A phenylalanine on a loop near the N-terminus stood out in this site, offering its ring to the binder's middle helix. The target was an acyl-CoA thioesterase from Streptomyces, and the binder a 65-residue, three-helix miniprotein. Every structure and binding verdict here came from computation, not measurement.

Target sequence: MTELPLVSRYAKLLPPDEPDGPFLYATDHVVTWGDTSKVGYLYYSRLIEWQGHLRELFALDFLDEYVRMLLQGHLMLTQSLSCEYLREIDLGDTISERLAVSWVNGPRMLGDFTYHRATPSGEELVARGQQMWVNATPQGHPAPWPPSVLDTCRQLNIDVAEALTA

Starting binder: SREEEAEKTIKELEERIKDPDLKEPERNYLGNALLLTLKANGKKERIDEAKELIKKAKEEAKKRQ

Predicted complex (target, then binder):
């Protein structure tokens, strides 16, 4: 597909891992002393904070209408999240954090995060994460994502399931 | 600067989308990349123009069939 990284205000888009997959929304982190535990590797909760930050940057870059809805009282609930730590992440590592939104179905959206450490020979996968997001009315009732969100998802080549089978 | 880099990317995408020999799945991919790049850089006012560019490029490619 395209070979050019696409620059945004806050991060960048990377081409999909597979030709028919979603664009990847990505940022880099350099692990500093403030990120580490006393044993010298990344403090376990830092990946969760990075997930929260990157998903918010995604909304600020692509979902202006939705951001305004959130500021007016609509909700995006985090139904669940996970982190899988595959390799220790050390002080001084440069980590590429990549968000792929895997699918949207009704009020739910699944975000998959991967973490790659730069090495002299390229990169290696060091962690994974996942979050399930639920769009909700100000009263807290799950609701389908707005059309503008769905349109952006389709442009990102995200699997958008409509509520046609309901 | 980030703004200069974004404009370079936009111009390159616009030129690649116009390629009459470009296969349609790739033209669709580049068209979406252009629209996303405009959104991500605060250039909403250019989206309608970009959609028209994509439409015209598809029409010109169809005439070659």
């Amino acid at each position: 597909m395209t070979e050019l990284p696409l620059v945004s205000r806050y991060a960048k888009l990377l081409p999909p891992d597979e030709p028919d997959g979603p664009f990847l929304y990505a940022t880099d982190h350099v692990v500093t002393w403030g990120d580490t535990s006393k044993v010298g590797y990344l403090y376990y909760s830092r990946l969760i904070e990075w997930q929260g930050h990157l998903r918010e940057l995604f909304a600020l870059d692509f979902l202006d209408e939705y951001v305004r809805m959130l500021l007016q009282g609509h909700l995006m609930l985090t139904q669940s999240l996970s982190c899988e730590y595959l390799r220790e992440i050390d002080l001084g590592d440069t980590i590429s954090e990549r968000l792929a939104v895997s699918w949207v179905n009704g009020p739910r959206m699944l975000g998959d995060f991967t973490y790659h450490r730069a090495t002299p020979s390229g990169e290696e996968l060091v962690a994974r994460g996942q979050q399930m997001w639920v769009n909700a009315t100000p009263q807290g009732h799950p609701a389908p994502w707005p059309p503008s969100v769905l349109d952006t998802c389709r442009q990102l080549n995200i699997d958008v399931a409509e509520a046609l089978t309901a | 600067s980030r703004e200069e880099e974004a404009e370079k990317t936009i111009k390159e995408l616009e030129e690649r989308i116009k390629d009459p020999d470009l296969k349609e799945p790739e033209r669709n991919y580049l068209g979406n990349a252009l629209l996303l790049t405009l959104k991500a850089n605060g250039k909403k006012e250019r989206i309608d123009e970009a959609k028209e560019l994509i439409k015209k490029a598809k029409e010109e490619a169809k005439k070659r069939q």

That phenylalanine was Phe23. At the start, binder helix 1 ran along the target's N-terminal loop, helix 2 covered Phe23, Phe62 and Gln155, and helix 3 reached Asp64. Each variant was built on the incumbent, the best design up to that point.

## Variant 1

E26D+Y29F altered helix 2, where Glu26 grazed the target's Met1 and Tyr29 lay against Met1, Pro16 and Phe23. Predicted recognition of the target was poorer, and the starting design stayed. No reliable pose emerged, so neither the shorter acid nor the missing hydroxyl could be singled out.

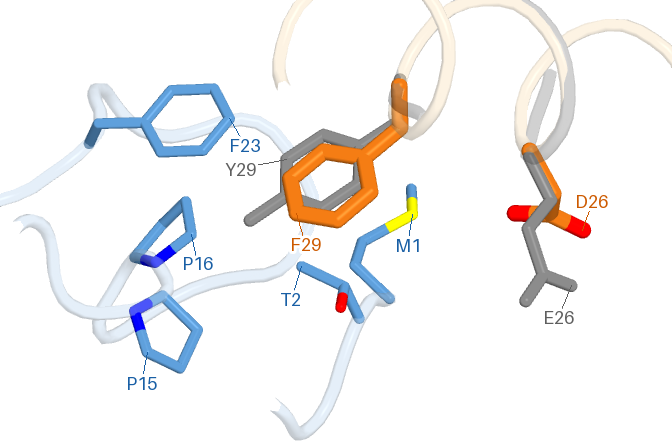
Y29F and E26D on the earlier pose near target Met1, Pro16 and Phe23, with old side chains gray, new ones orange and target residues blue. Dashes in these pictures mark polar contacts in a single prediction; some don't hold up in repeat predictions, and the text doesn't count them.

## Variant 2

In L13I+L36R, binder Leu13 had only brushed target Leu6, whereas Leu36 sat among the target's Leu13, Phe23, Phe62, Gln155 and Leu156. Predicted binding went down, and the pair was dropped. The model could not place this binder confidently. Putting a charge into that largely hydrophobic patch was the likelier problem, though it was not tested alone.

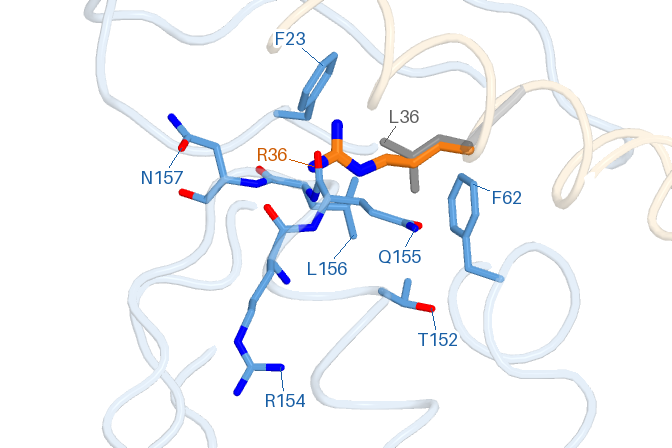
L36R on the earlier pose, beside target Phe23, Phe62, Gln155 and Leu156.

## Variant 3

R2T+L13A shortened two helix 1 residues. Arg2 had rested on target Val7 and Arg9 and hydrogen-bonded to the backbone of Ser8 and Ala11; Leu13 skimmed Leu6. Compared with the incumbent, the pair was predicted to reduce affinity and was not kept. The pose was uncertain. Threonine probably lacked arginine's reach, although trimming Leu13 may also have mattered.

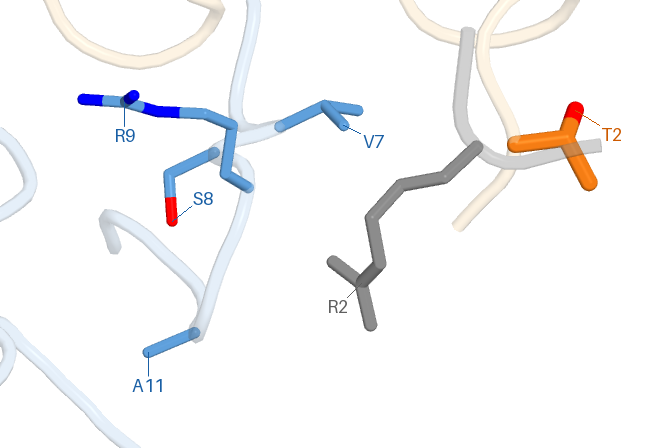
R2T with target Val7, Ser8, Arg9 and Ala11.

## Variant 4

T37V swapped a hydroxyl for a methyl on helix 2, where Thr37 made only glancing contact with target Leu6 and Val7. Predicted recognition was far better, and this became the incumbent.

Val37 packed against Leu6, and binder Thr9 gained contact with Leu4 and a hydrogen bond to the Pro5 backbone. Binder Arg16 and Leu30 lost their hold on Thr2, as did Asn32 on Gln155. Since valine and threonine are nearly the same shape, the gain probably came from presenting a wholly nonpolar surface to Leu6.

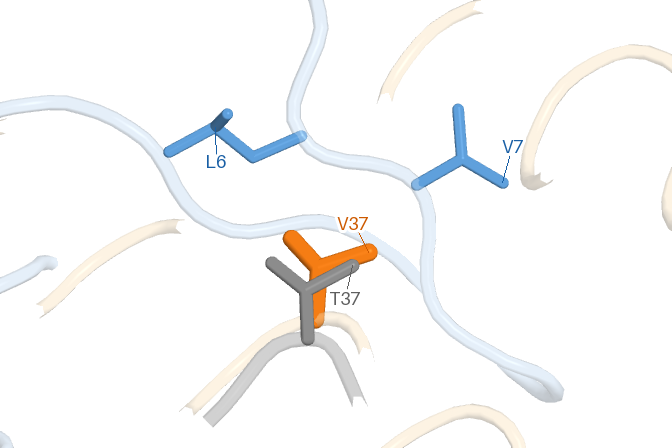
T37V beside target Leu6 and Val7.

## Variant 5

L35D+E45D replaced Leu35, at the fringe of target Gln155, and Glu45, a helix 3 residue with no lasting target contact. Predicted binding fell sharply, so the incumbent stood. There was no trustworthy pose, and so little contact could hardly explain the loss. Aspartate favors helices poorly and may have unsettled the binder itself.

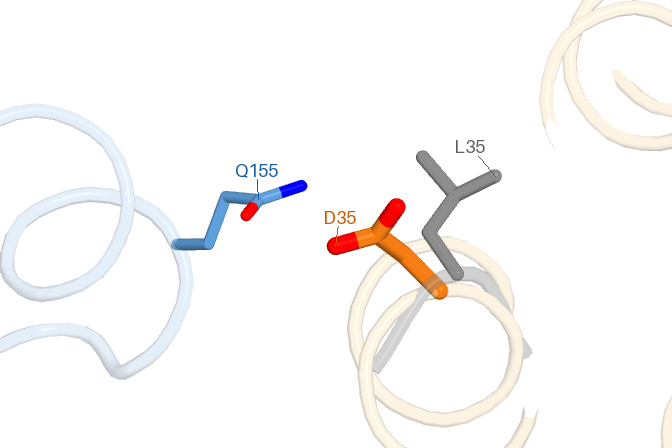
L35D on the earlier pose, near target Gln155.

## Variant 6

E45D was then made alone, shortening the same acid that had stayed clear of the target. It was predicted to leave affinity about the same and was not adopted. Asp45 made no steady contact either, which pointed to L35D as the damaging half of the previous pair.

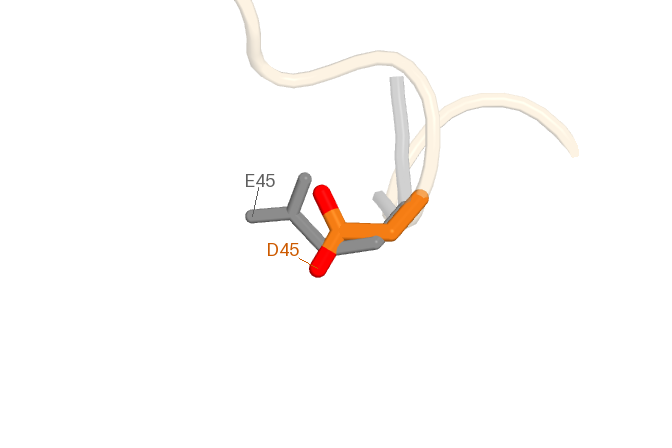
E45D, with no target residue near enough to draw.

## Variant 7

L30V+N32Q changed two helix 2 residues that scarcely reached the target, Leu30 at Met1 and Asn32 at Gln155. Predicted recognition improved, and both mutations were carried forward.

Gln32 lay against Phe23 and hydrogen-bonded to Asn157, while Val30 had no steady partner. Binder Lys39 traded its hydrogen bond to Thr152 for packing. Glutamine's extra methylene plausibly brought the amide within reach, although the mutations were not separated.

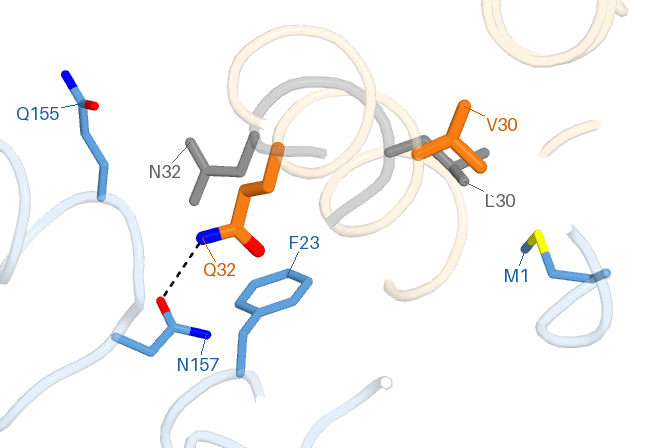
N32Q and L30V with target Met1, Phe23, Gln155 and Asn157.

## Variant 8

Q32N+K62R withdrew the glutamine touching target Phe23 and Asn157 and changed binder Lys62, which lay off the interface on helix 3. Predicted binding dropped, and the variant was set aside.

Asn32 merely brushed Gln155, and Arg62 found no partner. Binder Lys39 picked up hydrogen bonds to Thr152 and Gln155, apparently without compensating. This again suggested that length mattered at position 32.

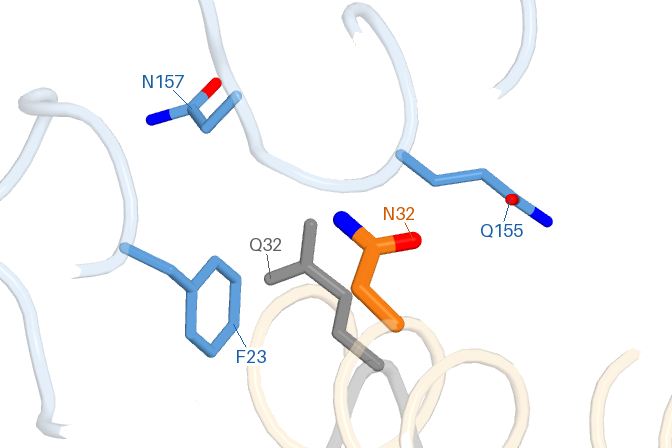
Q32N with target Phe23, Gln155 and Asn157.

## Variant 9

Q32N+L35D again removed the glutamine facing target Phe23 and Asn157, along with Leu35, which by now had no steady target contact. The pair was predicted to reduce affinity greatly and was discarded. No convincing pose was found. Both variants carrying Asp35 had now fared badly, perhaps because the leucine supported the binder's fold.

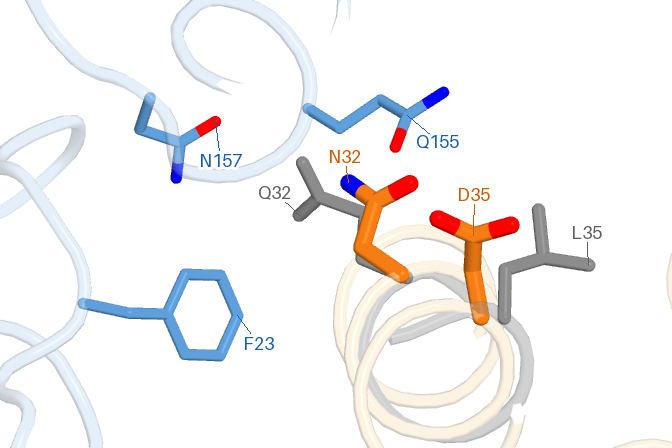
Q32N and L35D on the earlier pose, near target Phe23, Gln155 and Asn157.

## Variant 10

V30L+A33L restored leucine at position 30, where valine had no regular contact, and enlarged Ala33, which rested on target Leu6. Predicted recognition was better, making this the new incumbent.

Leu33 spanned Leu6 and Phe23, whereas Leu30 just grazed Met1. Binder Gln32 added a hydrogen bond to the Gln155 backbone, Glu5 gained Pro5 and Tyr29 gained Met1, though some packing was lost, including that of Leu36 on Phe62. Filling the space between Leu6 and Phe23 was the likeliest benefit, but A33L was not tested alone.

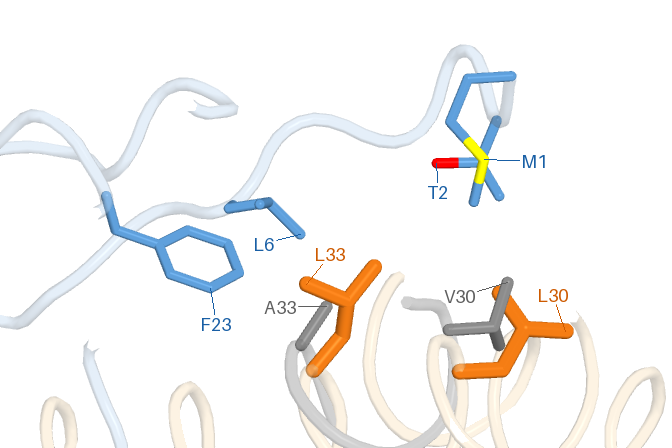
A33L and V30L with target Met1, Thr2, Leu6 and Phe23.

## Variant 11

In E5M+N41Q, Glu5 had lain against target Pro5 and Val7, while Asn41 touched Ser8 and hydrogen-bonded to the backbone of Val7 and Arg9. Predicted binding went down steeply, and neither mutation was kept.

Met5 held no steady contact, Gln41 only brushed Gln139, outside the site, and binder Lys44 lost its salt bridge to Asp64. The binder seemed to have shifted, possibly because the longer amide no longer fitted the loop backbone.

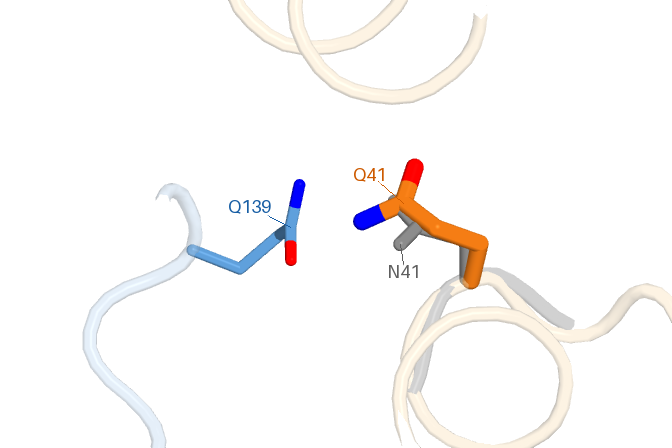
N41Q near target Gln139, with the old binder laid onto the new pose.

## Variant 12

A40L enlarged an alanine that nestled against target Ser8 and Phe62 and hydrogen-bonded to Arg9 through its own backbone. This single mutation was predicted to weaken affinity greatly and was rejected. No dependable pose remained. Such close backbone approach probably left room for a methyl group but not for leucine.

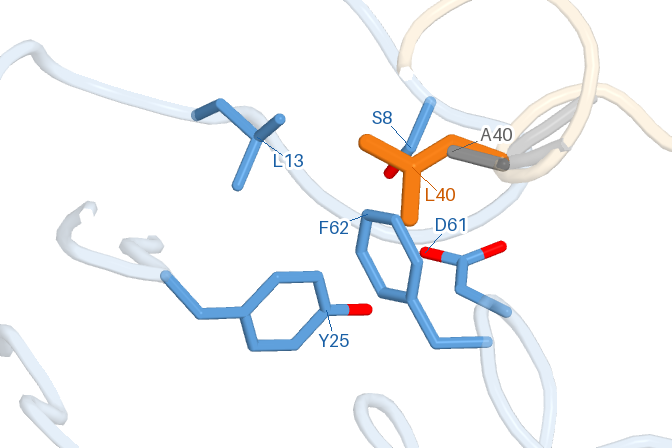
A40L on the earlier pose, among target Ser8, Leu13, Tyr25, Asp61 and Phe62.

## Variant 13

R2K+V37A changed Arg2, which touched target Val7 and Ala11 and hydrogen-bonded to the backbone of Ser8, Arg9 and Ala11, and Val37, which sat on Leu6. Predicted recognition was poorer, and the incumbent remained.

Lys2 kept Val7, Ser8 and Arg9 but lost Ala11, and Ala37 still reached Leu6. Helix 1 also gave up contacts with Leu4 and Pro5. Lysine's less extensive hydrogen bonding and alanine's smaller surface could each have contributed.

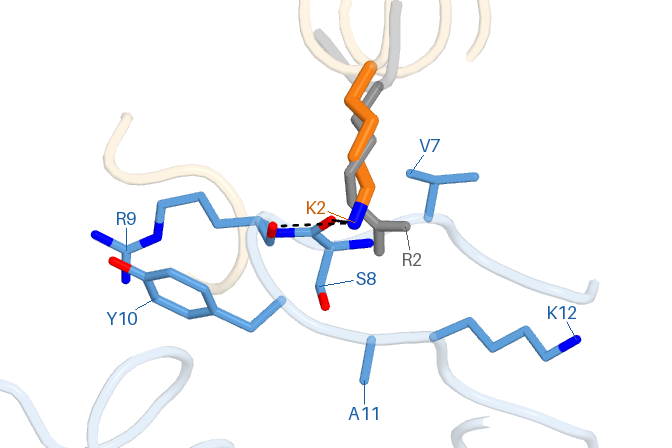
R2K alongside the target loop from Val7 to Lys12.

## Variant 14

K39Y+G42R replaced Lys39, which leaned on target Phe62, and Gly42, a loop residue just within reach of Arg9. Predicted binding dropped heavily, and the pair went no further. The model gave no firm placement. Tyrosine might have crowded Phe62, while arginine might have strained the turn or repelled Arg9.

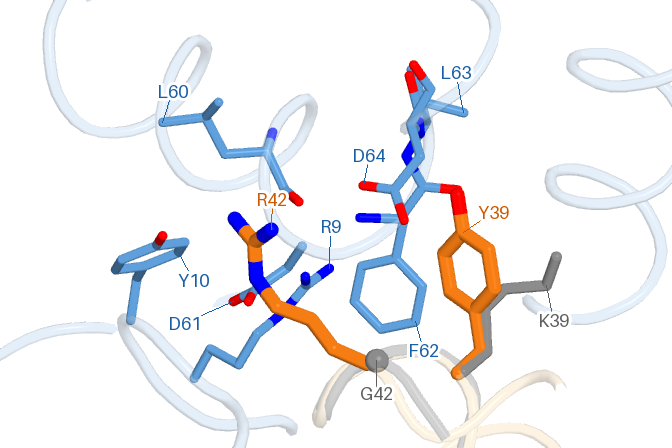
K39Y and G42R on the earlier pose, near target Arg9, Asp61, Phe62 and Asp64.

## Variant 15

K44D reversed the charge of a helix 3 lysine that formed a salt bridge with target Asp64 but also lay near Arg68. It was predicted to roughly preserve affinity and did not displace the incumbent.

Asp44 now sat near the like-charged Asp64. The salt bridge seemed to be worth little, perhaps because repulsion from Arg68 had offset it.

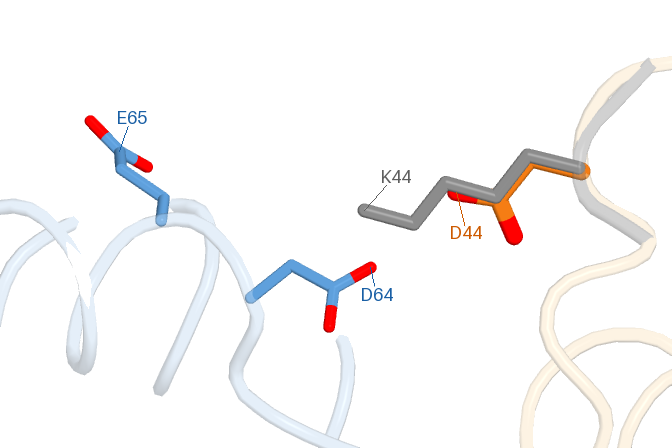
K44D near target Asp64 and Glu65.

## Variant 16

R2K+Q32R changed both Arg2, on the target's Val7 to Ala11 stretch, and Gln32, which touched Phe23 and hydrogen-bonded to Gln155 and Asn157. Predicted recognition was much poorer, so the variant was abandoned.

Lys2 retained only its backbone bonds to Ser8 and Ala11, and Arg32 merely skimmed the glutamine's former partners. Length alone seemed insufficient at position 32, though the lysine may have shared the cost.

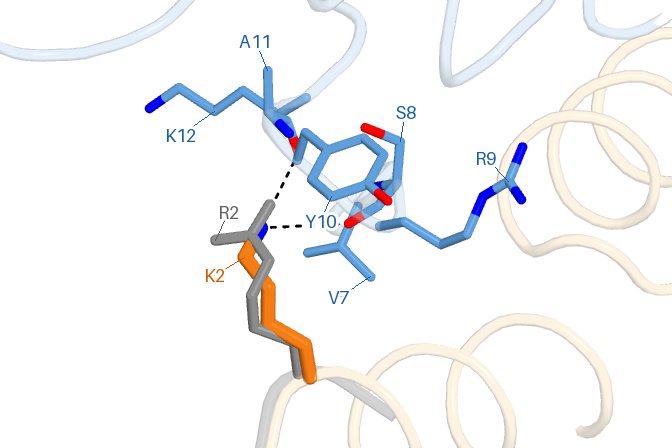
R2K with target Val7, Ser8, Arg9 and Ala11.

## Variant 17

E5W+T9F put aromatic rings on helix 1, where Glu5 touched target Pro5 and Val7 and Thr9 hydrogen-bonded to the Pro5 backbone. Predicted binding fell a long way, and the incumbent was retained. The pose could not be trusted. Phenylalanine could not supply the threonine's hydrogen bond, and either ring may have been too bulky against the loop.

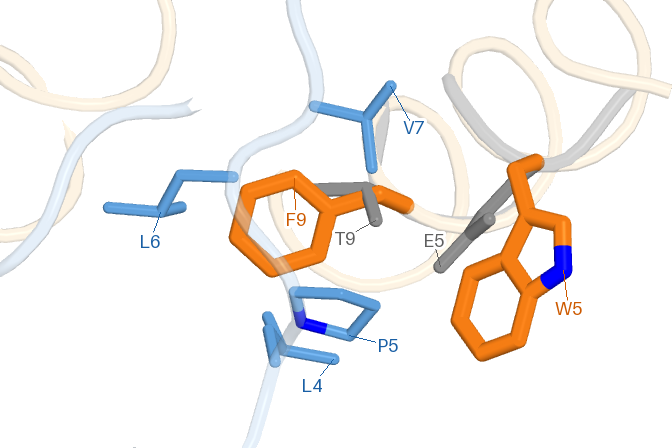
E5W and T9F on the earlier pose, along target Leu4, Pro5, Leu6 and Val7.

## Variant 18

R16A+K39Y removed Arg16, in faint contact with target Thr2 and Leu4, and again replaced the lysine on Phe62. The pair was predicted to reduce affinity severely and was not taken up. No credible pose resulted. Tyr39, shared with variant 14, was the natural suspect, although it never appeared alone.

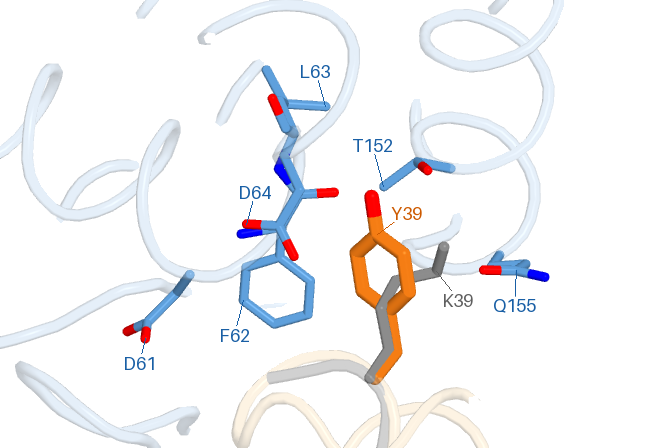
K39Y on the earlier pose, near target Phe62, Asp64, Thr152 and Gln155.

## The final design

The best design was variant 10, carrying N32Q+A33L+T37V relative to the start. Its interface was modelled confidently, and its predicted binding was far better than that of the starting design.

Final binder: SREEEAEKTIKELEERIKDPDLKEPERNYLGQLLLLVLKANGKKERIDEAKELIKKAKEEAKKRQ

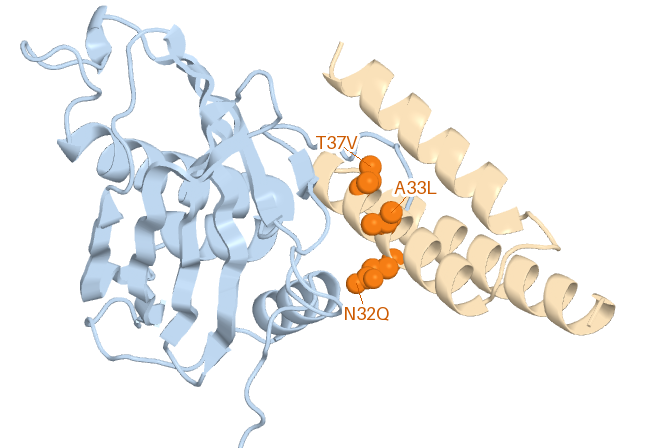
The final complex, with the target pale blue, the binder pale orange and side chains that differ from the start as orange spheres.

The predictions favored a hydrophobic face on binder helix 2: Val37 against target Leu6, Leu33 between Leu6 and Phe23, and Leu36 among the target's Leu13, Phe23 and Leu156. Beside it, they preferred glutamine at position 32, long enough to touch Phe23 and hydrogen-bond to Gln155 and Asn157. Along the target's N-terminal loop, they favored binder residues that engaged the backbone, namely Arg2, Thr9, Asn41 and a small Ala40.

They disfavored leucine at position 40 and, on evidence from paired mutations, aspartate at 35, arginine at 36, tyrosine at 39, aromatic rings at 5 and 9, and shorter replacements for Arg2. Positions 44 and 45 tolerated aspartate, so this target appeared to want closely fitted nonpolar packing and well-placed hydrogen bonds more than charge pairing at its rim.